Target: SCP2 domain-containing protein, from Alphaproteobacteria, sequence: MTLRSLADLVNDDVALVRRGRYLSTSFIVGIGKDDWLVTVENGKIADVKTPPPLMASSAFAIRASKSVWDALWKPFPAPGYHDIFAMTKSGEMTIDGDLYPMMANLQYLKDILAAPRGNS
Starting antibody Fv, heavy chain then light chain, each numbered sequentially from its own first residue: VH: EVQLVESGGGLVQPGGSLRLSCAASGFTDDIGAYHWVRQAPGKGLEWVASIFHEFGLIYYADSVKGRFTISADTSKNTAYLQMNSLRAEDTAVYYCARYVYGDESGYRRLYWGQGTLVTVSS VL: DIQMTQSPSSLSASVGDRVTITCRASQSIVYGVAWYQQKPGKAPKLLIYSASNLESGVPSRFSGSRSGTDFTLTISSLQPEDFATYYCQQKQSASLTFGEGTKVEIK

Structure prediction before any mutation:
């Protein structure tokens, strides 16, 4: 389960946290049938919960099958699985909700969602 | 310094076509995310279409699906709305909108053009 | 598409009044609602995003909140420049629909 360590993977990277310092939002990561609520406060991962609390707010969701996320998180992802936006273009990932926080923080969100890559 | 300028509006007969343009200047990002929103005279706002070029995502309102096509040319910082099979109920001022995104300052603001009038009438 | 039912359609108020405008979503939504202000002959202006966050440069007298499928815009002390039409917008899925608007007029 690859999001359990997200806070540790992200929050110790000072440059990454600084890049996201203007972002405070919550969003859903859908891994197959399982939803994970990720909360970011000024670029730090403040909380990661699965399942999300009832009536939890989020700004947006990004969803894919477990196998698609597993492909992204391989140490050396295949072409087309290395970048979440390559997978939104192919339709293997979907994005829902308010895309403004994502567009304003594009590289930060790419980096935190790729943070589990190659982690052992 | 940031501007959005719509053009291409005018009078057209039902069943006709128009192409609207939204020229952006002063934007520093290459995301290419544009929105078209229309407002019929004396009426409220109606979302028409959105393009999120960097994500490969395009969305249409049900009322225009199949008739309108949104596109963007990021090399020219311009979005387009191709409107085909126009109907009287498409008569409106058409606005384009785009966010300014600032990595260093966290500055953001939704900018709108001045609007361009489309009149569909016999 | 998710329908946004906005109420009231109009209201009359005096400078200094507290004004509350509500949008109700036709089905459960998890994503934020945006609130816009529009003056006659002008493009809309974003006030609130993600239900409760102020857009840059928006006065703190504006606030947004959520209770279930009900979303509320509040103006704590109405100012002369606040007489306008207000719209909510939902961003669930590929549907970015607006409410029908609330006109705030001088009493």
């Amino acid at each position: 389960m690859t999001l359990r360590s997200l806070a540790d993977l992200v929050n110790d990277d000072v440059a990454l946290v600084r890049r996201g310092r203007y972002l405070s939002t919550s969003f859903i990561v859908g891994i197959g049938k399982d939803d994970w609520l990720v909360t970011v406060e000024n670029g730090k991962i403040a909380d990661v919960k699965t399942p999300p609390p009832l009536m939890a707010s989020s700004a947006f969701a990004i969803r894919a099958s477990k196998s698609v996320w597993d492909a992204l998180w391989k140490p050396f992802p295949a072409p087309g699985y290395h970048d979440i936006f390559a997978m939104t273009k192919s339709g293997e990932m979907t994005i829902d909700g308010d895309l403004y926080p994502m567009m304003a923080n594009l590289q930060y969100l790419k980096d935190i969602l790729a943070a589990p890559r190659g982690n052992s | 310094e940031v501007q959005l300028v719509e053009s291409g509006g005018g009078l057209v007969q039902p069943g006709g076509s128009l192409r609207l343009s939204c020229a952006a200047s002063g934007f520093t990002d290459d995301i290419g995310a544009y929105h078209w929103v229309r407002q019929a005279p004396g009426k409220g706002l109606e979302w028409v279409a959105s393009i999120f070029h960097e994500f490969g995502l395009i969305y249409y309102a049900d009322s225009v699906k199949g008739r309108f096509t949104i596109s963007a040319d990021t090399s020219k910082n311009t979005a387009y709305l191709q409107m085909n099979s126009l109907r009287a109920e498409d008569t409106a001022v058409y606005y384009c909108a785009r966010y300014v995104y600032g990595d260093e300052s966290g500055y953001r603001r939704l900018y709108w053009g001045q609007g361009t009038l489309v009149t569909v009438s016999s | 598409d998710i329908q946004m039912t906005q109420s009231p359609s109009s209201l009359s108020a005096s400078v200094g009044d507290r004004v509350t405008i509500t949008c109700r979503a036709s089905q459960s939504i998890v994503y934020g609602v945006a609130w816009y202000q529009q003056k006659p002959g002008k493009a809309p202006k974003l006030l609130i995003y993600s239900a409760s966050n102020l857009e840059s440069g928006v006065p703190s007298r504006f606030s947004g909140s959520r209770s279930g499928t009900d979303f509320t815009l509040t103006i704590s002390s109405l100012q002369p420049e606040d007489f306008a039409t207000y719209y909510c917008q939902q961003k669930q899925s590929a549907s970015l629909t607006f409410g029908e608007g609330t006109k705030v007029e001088i009493k």
Everything said here about structure or binding is a prediction computed from modeled complexes of target and antibody, not a laboratory measurement.

The first round made three swaps: heavy-chain F55W in CDR-H2, light-chain Y49F in the framework, and light-chain S93D in CDR-L3. The first enlarged an aromatic ring, the second removed a hydroxyl, and the third added a negative charge. The model could not place the parent sequence reliably on the target, so the old contacts were unknown. The variant ranked worse, and the parent sequence stayed. Its placement was no clearer, so the contacts do not explain the loss, and three swaps together leave no single culprit.

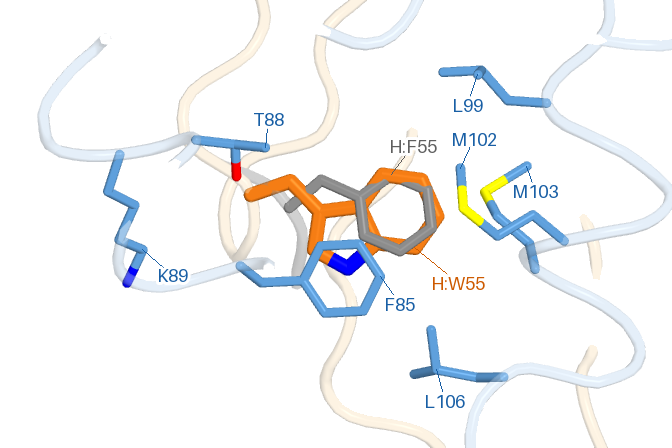
Heavy-chain F55W, with the old side chain in gray, the new one in orange and target residues Phe85, Thr88, Lys89, Leu99, Met102, Met103 and Leu106 in blue. The close-ups each come from a single predicted structure, whose polar contacts are dashed; some don't hold up in repeat predictions, and the text doesn't count them.

Round two tested one swap, heavy-chain Y99L in CDR-H3, replacing an aromatic ring and its hydroxyl with a smaller aliphatic side chain. What Tyr99 touched was still uncertain. The variant ranked worse than the parent sequence, which was kept. Neither version had a dependable placement, but since the swap stood alone, the loss belongs to it. Losing the ring is a plausible reason.

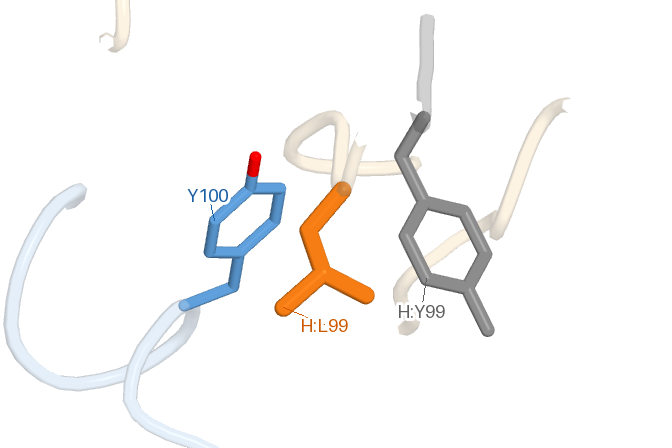
Heavy-chain Y99L beside target residue Tyr100, with the old binder laid onto the new pose.

Next came heavy-chain G56A in CDR-H2, heavy-chain Y99R in CDR-H3 and light-chain Y31F in CDR-L1. These added a methyl group, exchanged an aromatic ring for a positive charge, and removed a hydroxyl. No old contact could be read with confidence. This set also ranked worse, so the parent sequence carried on. The new contacts were equally unclear. Arg99, like Leu99, lacks a ring, which may have contributed, but the other two swaps cannot be excluded.

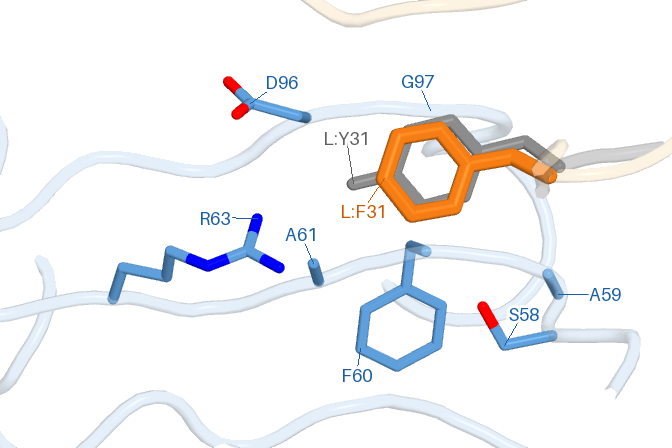
Light-chain Y31F, with target residues Ser58, Ala59, Phe60, Ala61, Arg63, Asp96 and Gly97.

The fourth round changed heavy-chain L57G in CDR-H2, stripping a greasy side chain down to hydrogen. Leu57's partners were not yet known. Did the loop need that side chain? The prediction suggests so: the variant ranked worse, and the parent sequence was retained. No trustworthy contacts appeared, but lost hydrophobic surface is a reasonable inference.

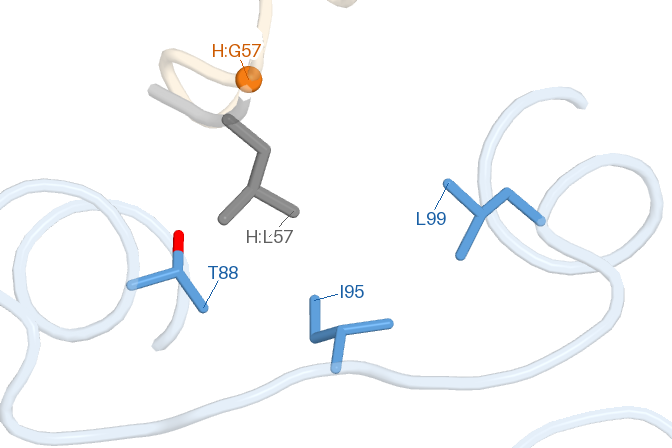
Heavy-chain L57G, with target residues Thr88, Ile95 and Leu99.

Round five combined heavy-chain G56D in CDR-H2, heavy-chain S105G in CDR-H3 and light-chain S93I in CDR-L3. The first added a negative charge, the second removed a small polar side chain, and the third put a greasy branched one in place of serine. The parent's contacts remained unresolved. Ranked against it, the variant was worse and was dropped. With no clear placement before or after, the cause stays open.

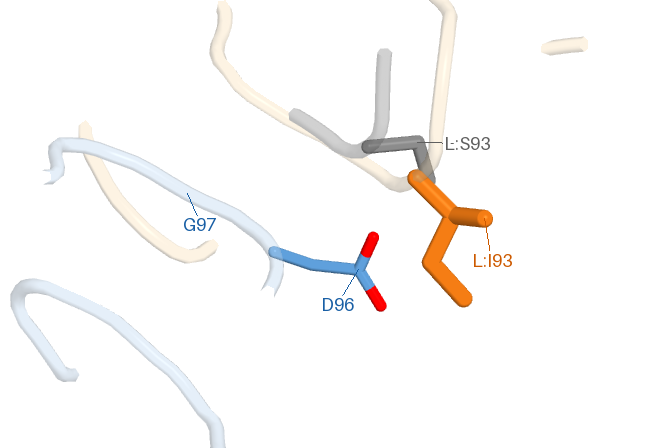
Light-chain S93I, with target residues Asp96 and Gly97.

In round six the swaps were heavy-chain G56D again, heavy-chain Y99M in CDR-H3 and light-chain Y31A in CDR-L1. Two tyrosines gave up their rings, one to a flexible greasy chain and one to a methyl group. Their contacts in the parent sequence were still unknown. The outcome was a worse rank, and the parent sequence stood. No contacts could be read afterward. Two missing rings may have mattered, though Asp56 came along too.

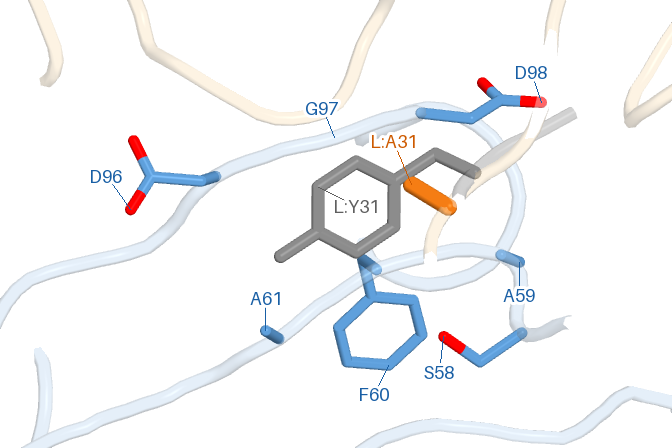
Light-chain Y31A, with target residues Ser58, Ala59, Phe60, Ala61, Asp96, Gly97 and Asp98.

Round seven made one small swap, light-chain A94S in CDR-L3, adding a single hydroxyl. Ala94 had no readable contact. The variant ranked far better and became the new parent sequence. Contacts could now be read, and the backbone of Ser94 was modeled hydrogen bonding to the target's Asp96. Alanine has a backbone too, so this bond does not by itself explain why the hydroxyl helped.

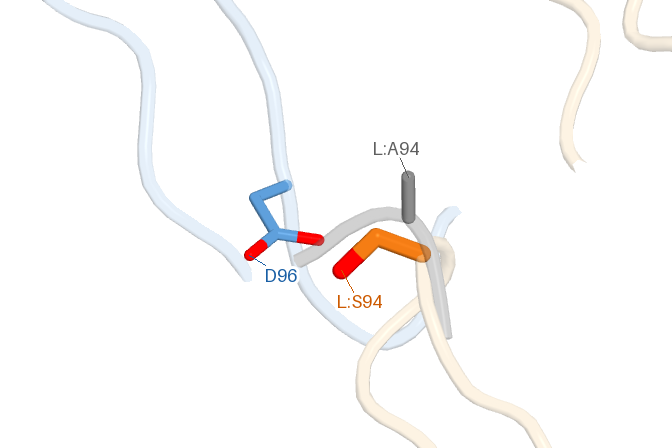
Light-chain A94S, with target residue Asp96.

Round eight started from that sequence with heavy-chain E54D in CDR-H2, heavy-chain E104V in CDR-H3 and light-chain V30G in CDR-L1. In the parent, Glu54 lay against the target's Leu106, Glu104 came lightly near Arg21 and Tyr22, and Val30 paired backbone to backbone with Ser58. The variant ranked far worse, so the parent sequence was kept. Its placement was no longer reliable. Losing a negative charge near Arg21 may have hurt, but the three effects cannot be separated.

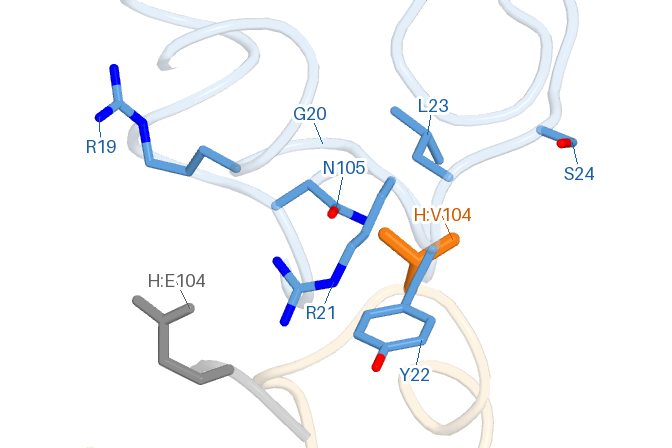
Heavy-chain E104V, with target residues Arg19, Gly20, Arg21, Tyr22, Leu23, Ser24 and Asn105, the variant laid onto the earlier design's pose.

Round nine stayed in CDR-H2 with heavy-chain F52N, G56Y and Y59I. Phe52 had rested on the target's Leu99, Gly56 had only a slight contact with Lys89, and the side chain of Tyr59 had hydrogen bonded to the backbone of Ile95. This set ranked far worse and was not carried forward. No dependable contacts remained. Isoleucine's side chain cannot hydrogen bond, which probably accounts for part of the loss.

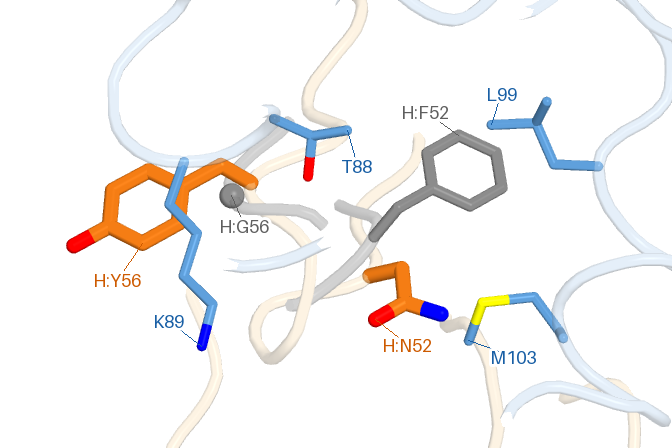
Heavy-chain F52N and G56Y, with target residues Thr88, Lys89, Leu99 and Met103, the variant laid onto the earlier design's pose.

Light-chain Q92F in CDR-L3 was round ten's only swap. Gln92 had hydrogen bonded to the target's Asp96 and lain against it. The phenylalanine variant ranked worse, leaving the parent sequence in place. Phe92 merely grazed Asp96. Nearby, light-chain Lys91 gained a salt bridge with Asp98 but lost its backbone pairing there, while light-chain Ser93 lost its backbone pairing with Gly97 and its contact with Leu99. The lost polar contacts are a likely cost in this background.

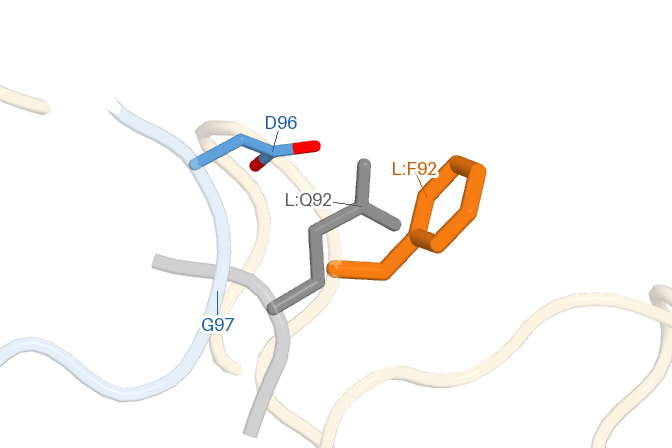
Light-chain Q92F, with target residues Asp96 and Gly97.

Round eleven brought together heavy-chain R108K in CDR-H3, light-chain V30T in CDR-L1 and light-chain S93K in CDR-L3. Arg108 had lain against the target's Tyr100, and Val30 had paired with Ser58 through its backbone. Ser93 had hydrogen bonded to Asp96 through both backbone and side chain, paired with Gly97, and touched Leu99. The variant ranked far worse, and the parent sequence remained. Lys108 and Thr30 kept their contacts, whereas Lys93 had just a faint one with Asp96. Lysine's opposite charge did not rescue the site, perhaps because its side chain is much larger than serine's.

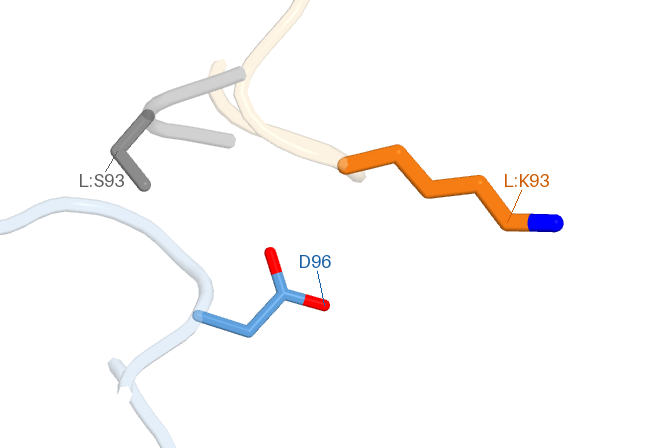
Light-chain S93K, with target residue Asp96, the old binder laid onto the new pose.

Round twelve returned to light-chain position 92 with Q92Y alone, pairing an aromatic ring with a hydroxyl. It replaced the same glutamine, with its hydrogen bond to Asp96. The variant ranked worse, so the parent sequence held. Tyr92 preserved both the hydrogen bond and the close contact with Asp96. The one recorded loss was distant, heavy-chain Glu54 leaving Leu106, and the contacts give no firm explanation.

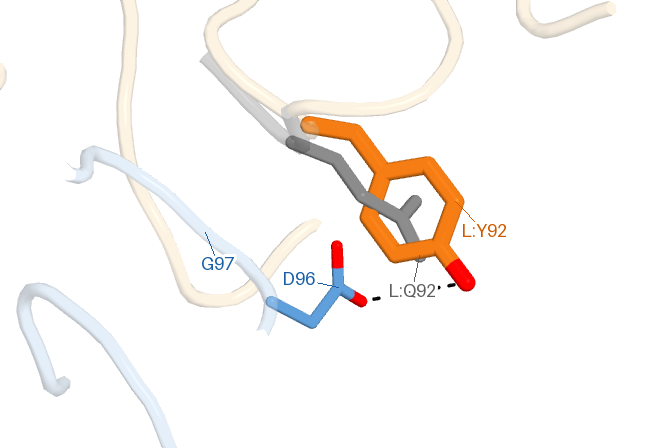
Light-chain Q92Y, with target residues Asp96 and Gly97.

In round thirteen, light-chain Q92Y was joined by heavy-chain E54D and light-chain V30N. The residues replaced were Glu54, resting on Leu106; Val30, paired with Ser58; and Gln92, bonded to Asp96. The result ranked far worse and was set aside. The model gave no reliable placement. Q92Y alone had cost less, so the other two swaps probably added harm, though their shares are unknown.

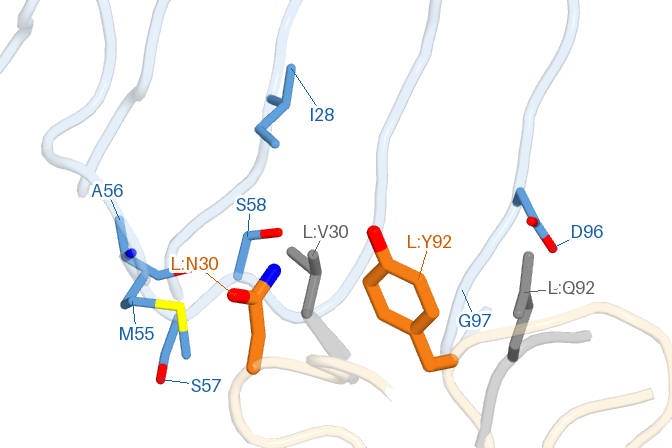
Light-chain Q92Y and V30N, with target residues Ile28, Met55, Ala56, Ser57, Ser58, Asp96 and Gly97, the variant laid onto the earlier design's pose.

Round fourteen paired light-chain Q92F with heavy-chain I31D in CDR-H1 and heavy-chain Y99F in CDR-H3. Ile31 had sat against the target's Met103, Tyr99 against Tyr100, and Gln92 against Asp96 with its hydrogen bond. Once more the variant ranked worse, and the parent sequence stayed. Phe99 still met Tyr100 and Phe92 still touched Asp96, without the hydrogen bond. Asp31 had no lasting contact, and a charged side chain is likely a poor match for greasy Met103.

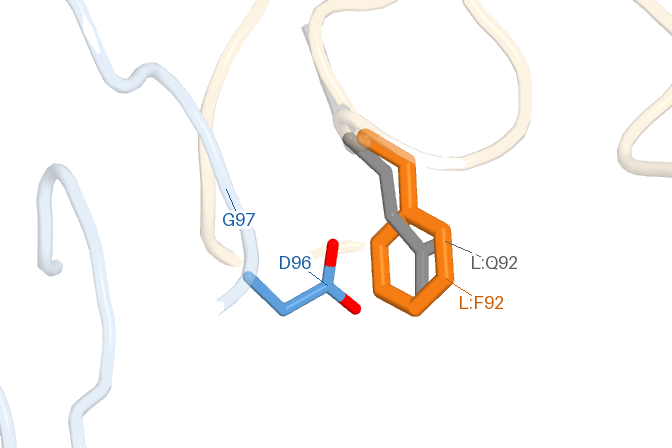
Light-chain Q92F, with target residues Asp96 and Gly97.

Round fifteen swapped heavy-chain E54D and F55L in CDR-H2 and Y99F in CDR-H3. Glu54 had touched Leu106 and Tyr99 had touched Tyr100. Phe55 had been buried among Phe85, Ile95, Leu99, Met102, Met103 and Leu106, with its backbone hydrogen bonded to Thr88. The variant ranked far worse and was discarded. Leu55 kept Phe85, Met102, Met103 and the Thr88 bond, and Phe99 kept Tyr100. Asp54 made only faint contacts, perhaps because it is shorter than glutamate. Light-chain Gln92 also lost Asp96.

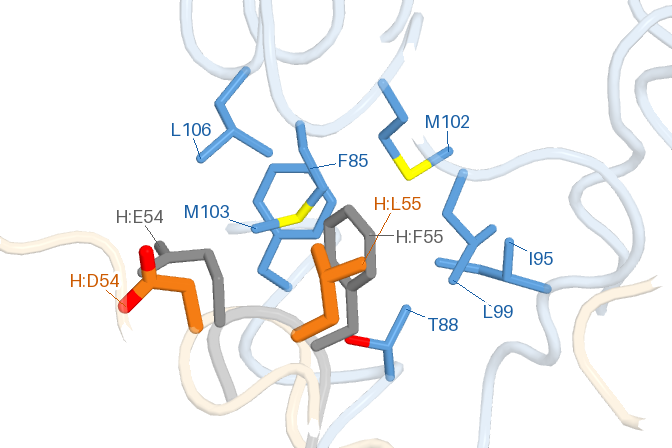
Heavy-chain F55L and E54D, with target residues Phe85, Thr88, Ile95, Leu99, Met102, Met103 and Leu106.

Round sixteen combined heavy-chain F55L, heavy-chain S105R in CDR-H3 and light-chain Q92F. Phe55 had its broad greasy contacts, Ser105 only a light touch on Tyr22, and Gln92 its bond to Asp96. This variant ranked far better and became the parent sequence. Leu55 kept its core contacts and added a backbone pairing with Lys89, Arg105 still just brushed Tyr22, and Phe92 lay against Asp96. Heavy-chain Glu54 reached Met103, and heavy-chain Arg108 formed a salt bridge with Asp98, an attraction of opposite charges that may have helped. No single swap can take the credit.

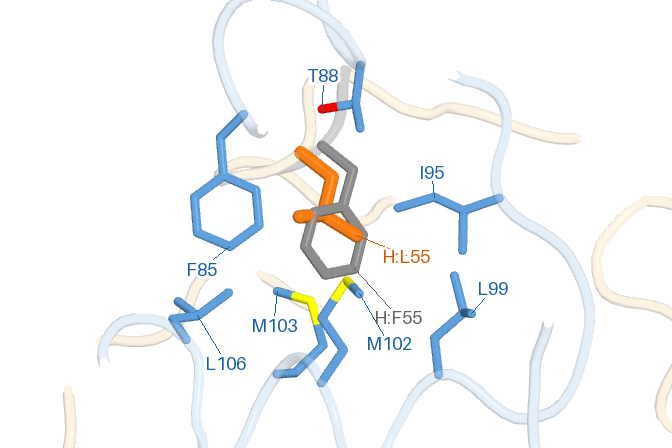
Heavy-chain F55L, with target residues Phe85, Thr88, Ile95, Leu99, Met102, Met103 and Leu106.

That last variant was the best overall, and it ranked far better than the starting design. Its heavy and light chains read: VH: EVQLVESGGGLVQPGGSLRLSCAASGFTDDIGAYHWVRQAPGKGLEWVASIFHELGLIYYADSVKGRFTISADTSKNTAYLQMNSLRAEDTAVYYCARYVYGDERGYRRLYWGQGTLVTVSS VL: DIQMTQSPSSLSASVGDRVTITCRASQSIVYGVAWYQQKPGKAPKLLIYSASNLESGVPSRFSGSRSGTDFTLTISSLQPEDFATYYCQQKFSSSLTFGEGTKVEIK

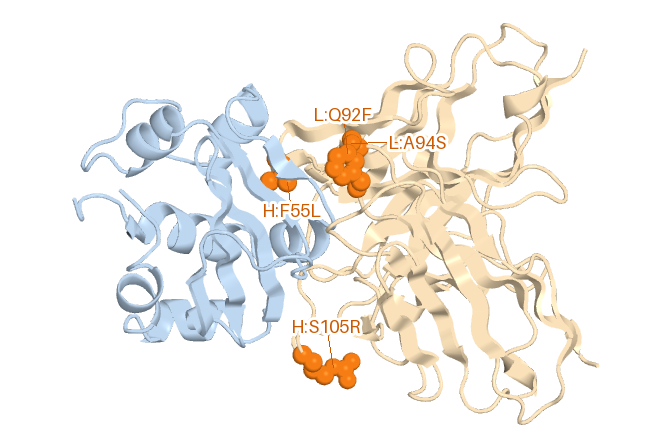
The whole final complex, target in pale blue and binder in pale orange, with side chains that differ from the start shown as orange spheres.

What does this target want from a binder? The predictions favor a greasy CDR-H2 set against its helices: heavy-chain Phe52 on Leu99 and Met103, and Leu55 on Phe85, Met102 and Met103. Leu55 won in one set and lost in another, so its benefit depends on context. Leu57 belongs with them, since glycine alone ranked worse there. Heavy-chain Ile31 suits Met103 better than a charge probably would. Glu54 is worth keeping, as every set containing aspartate there ranked far worse, though never in isolation.

Around Tyr100, the predictions favor aromatic rings at heavy-chain 99 and 101. Heavy-chain Tyr59 offers a side-chain hydrogen bond to the backbone of Ile95, and Arg108 offers a positive charge to Asp98.

On the light chain, Tyr31 covers the stretch from Ala59 to Ala61 along with Asp96 and Gly97. A small, polar Ser93 fits beside Asp96; aspartate, isoleucine and lysine there all came in losing sets. Ser94 has the clearest support, having ranked far better by itself. Position 92 depends on its surroundings: phenylalanine lost alone but belonged to the winning set. Best avoided are side chains added at heavy-chain Gly56 and replacements for light-chain Val30, with the caution that neither position was tested alone.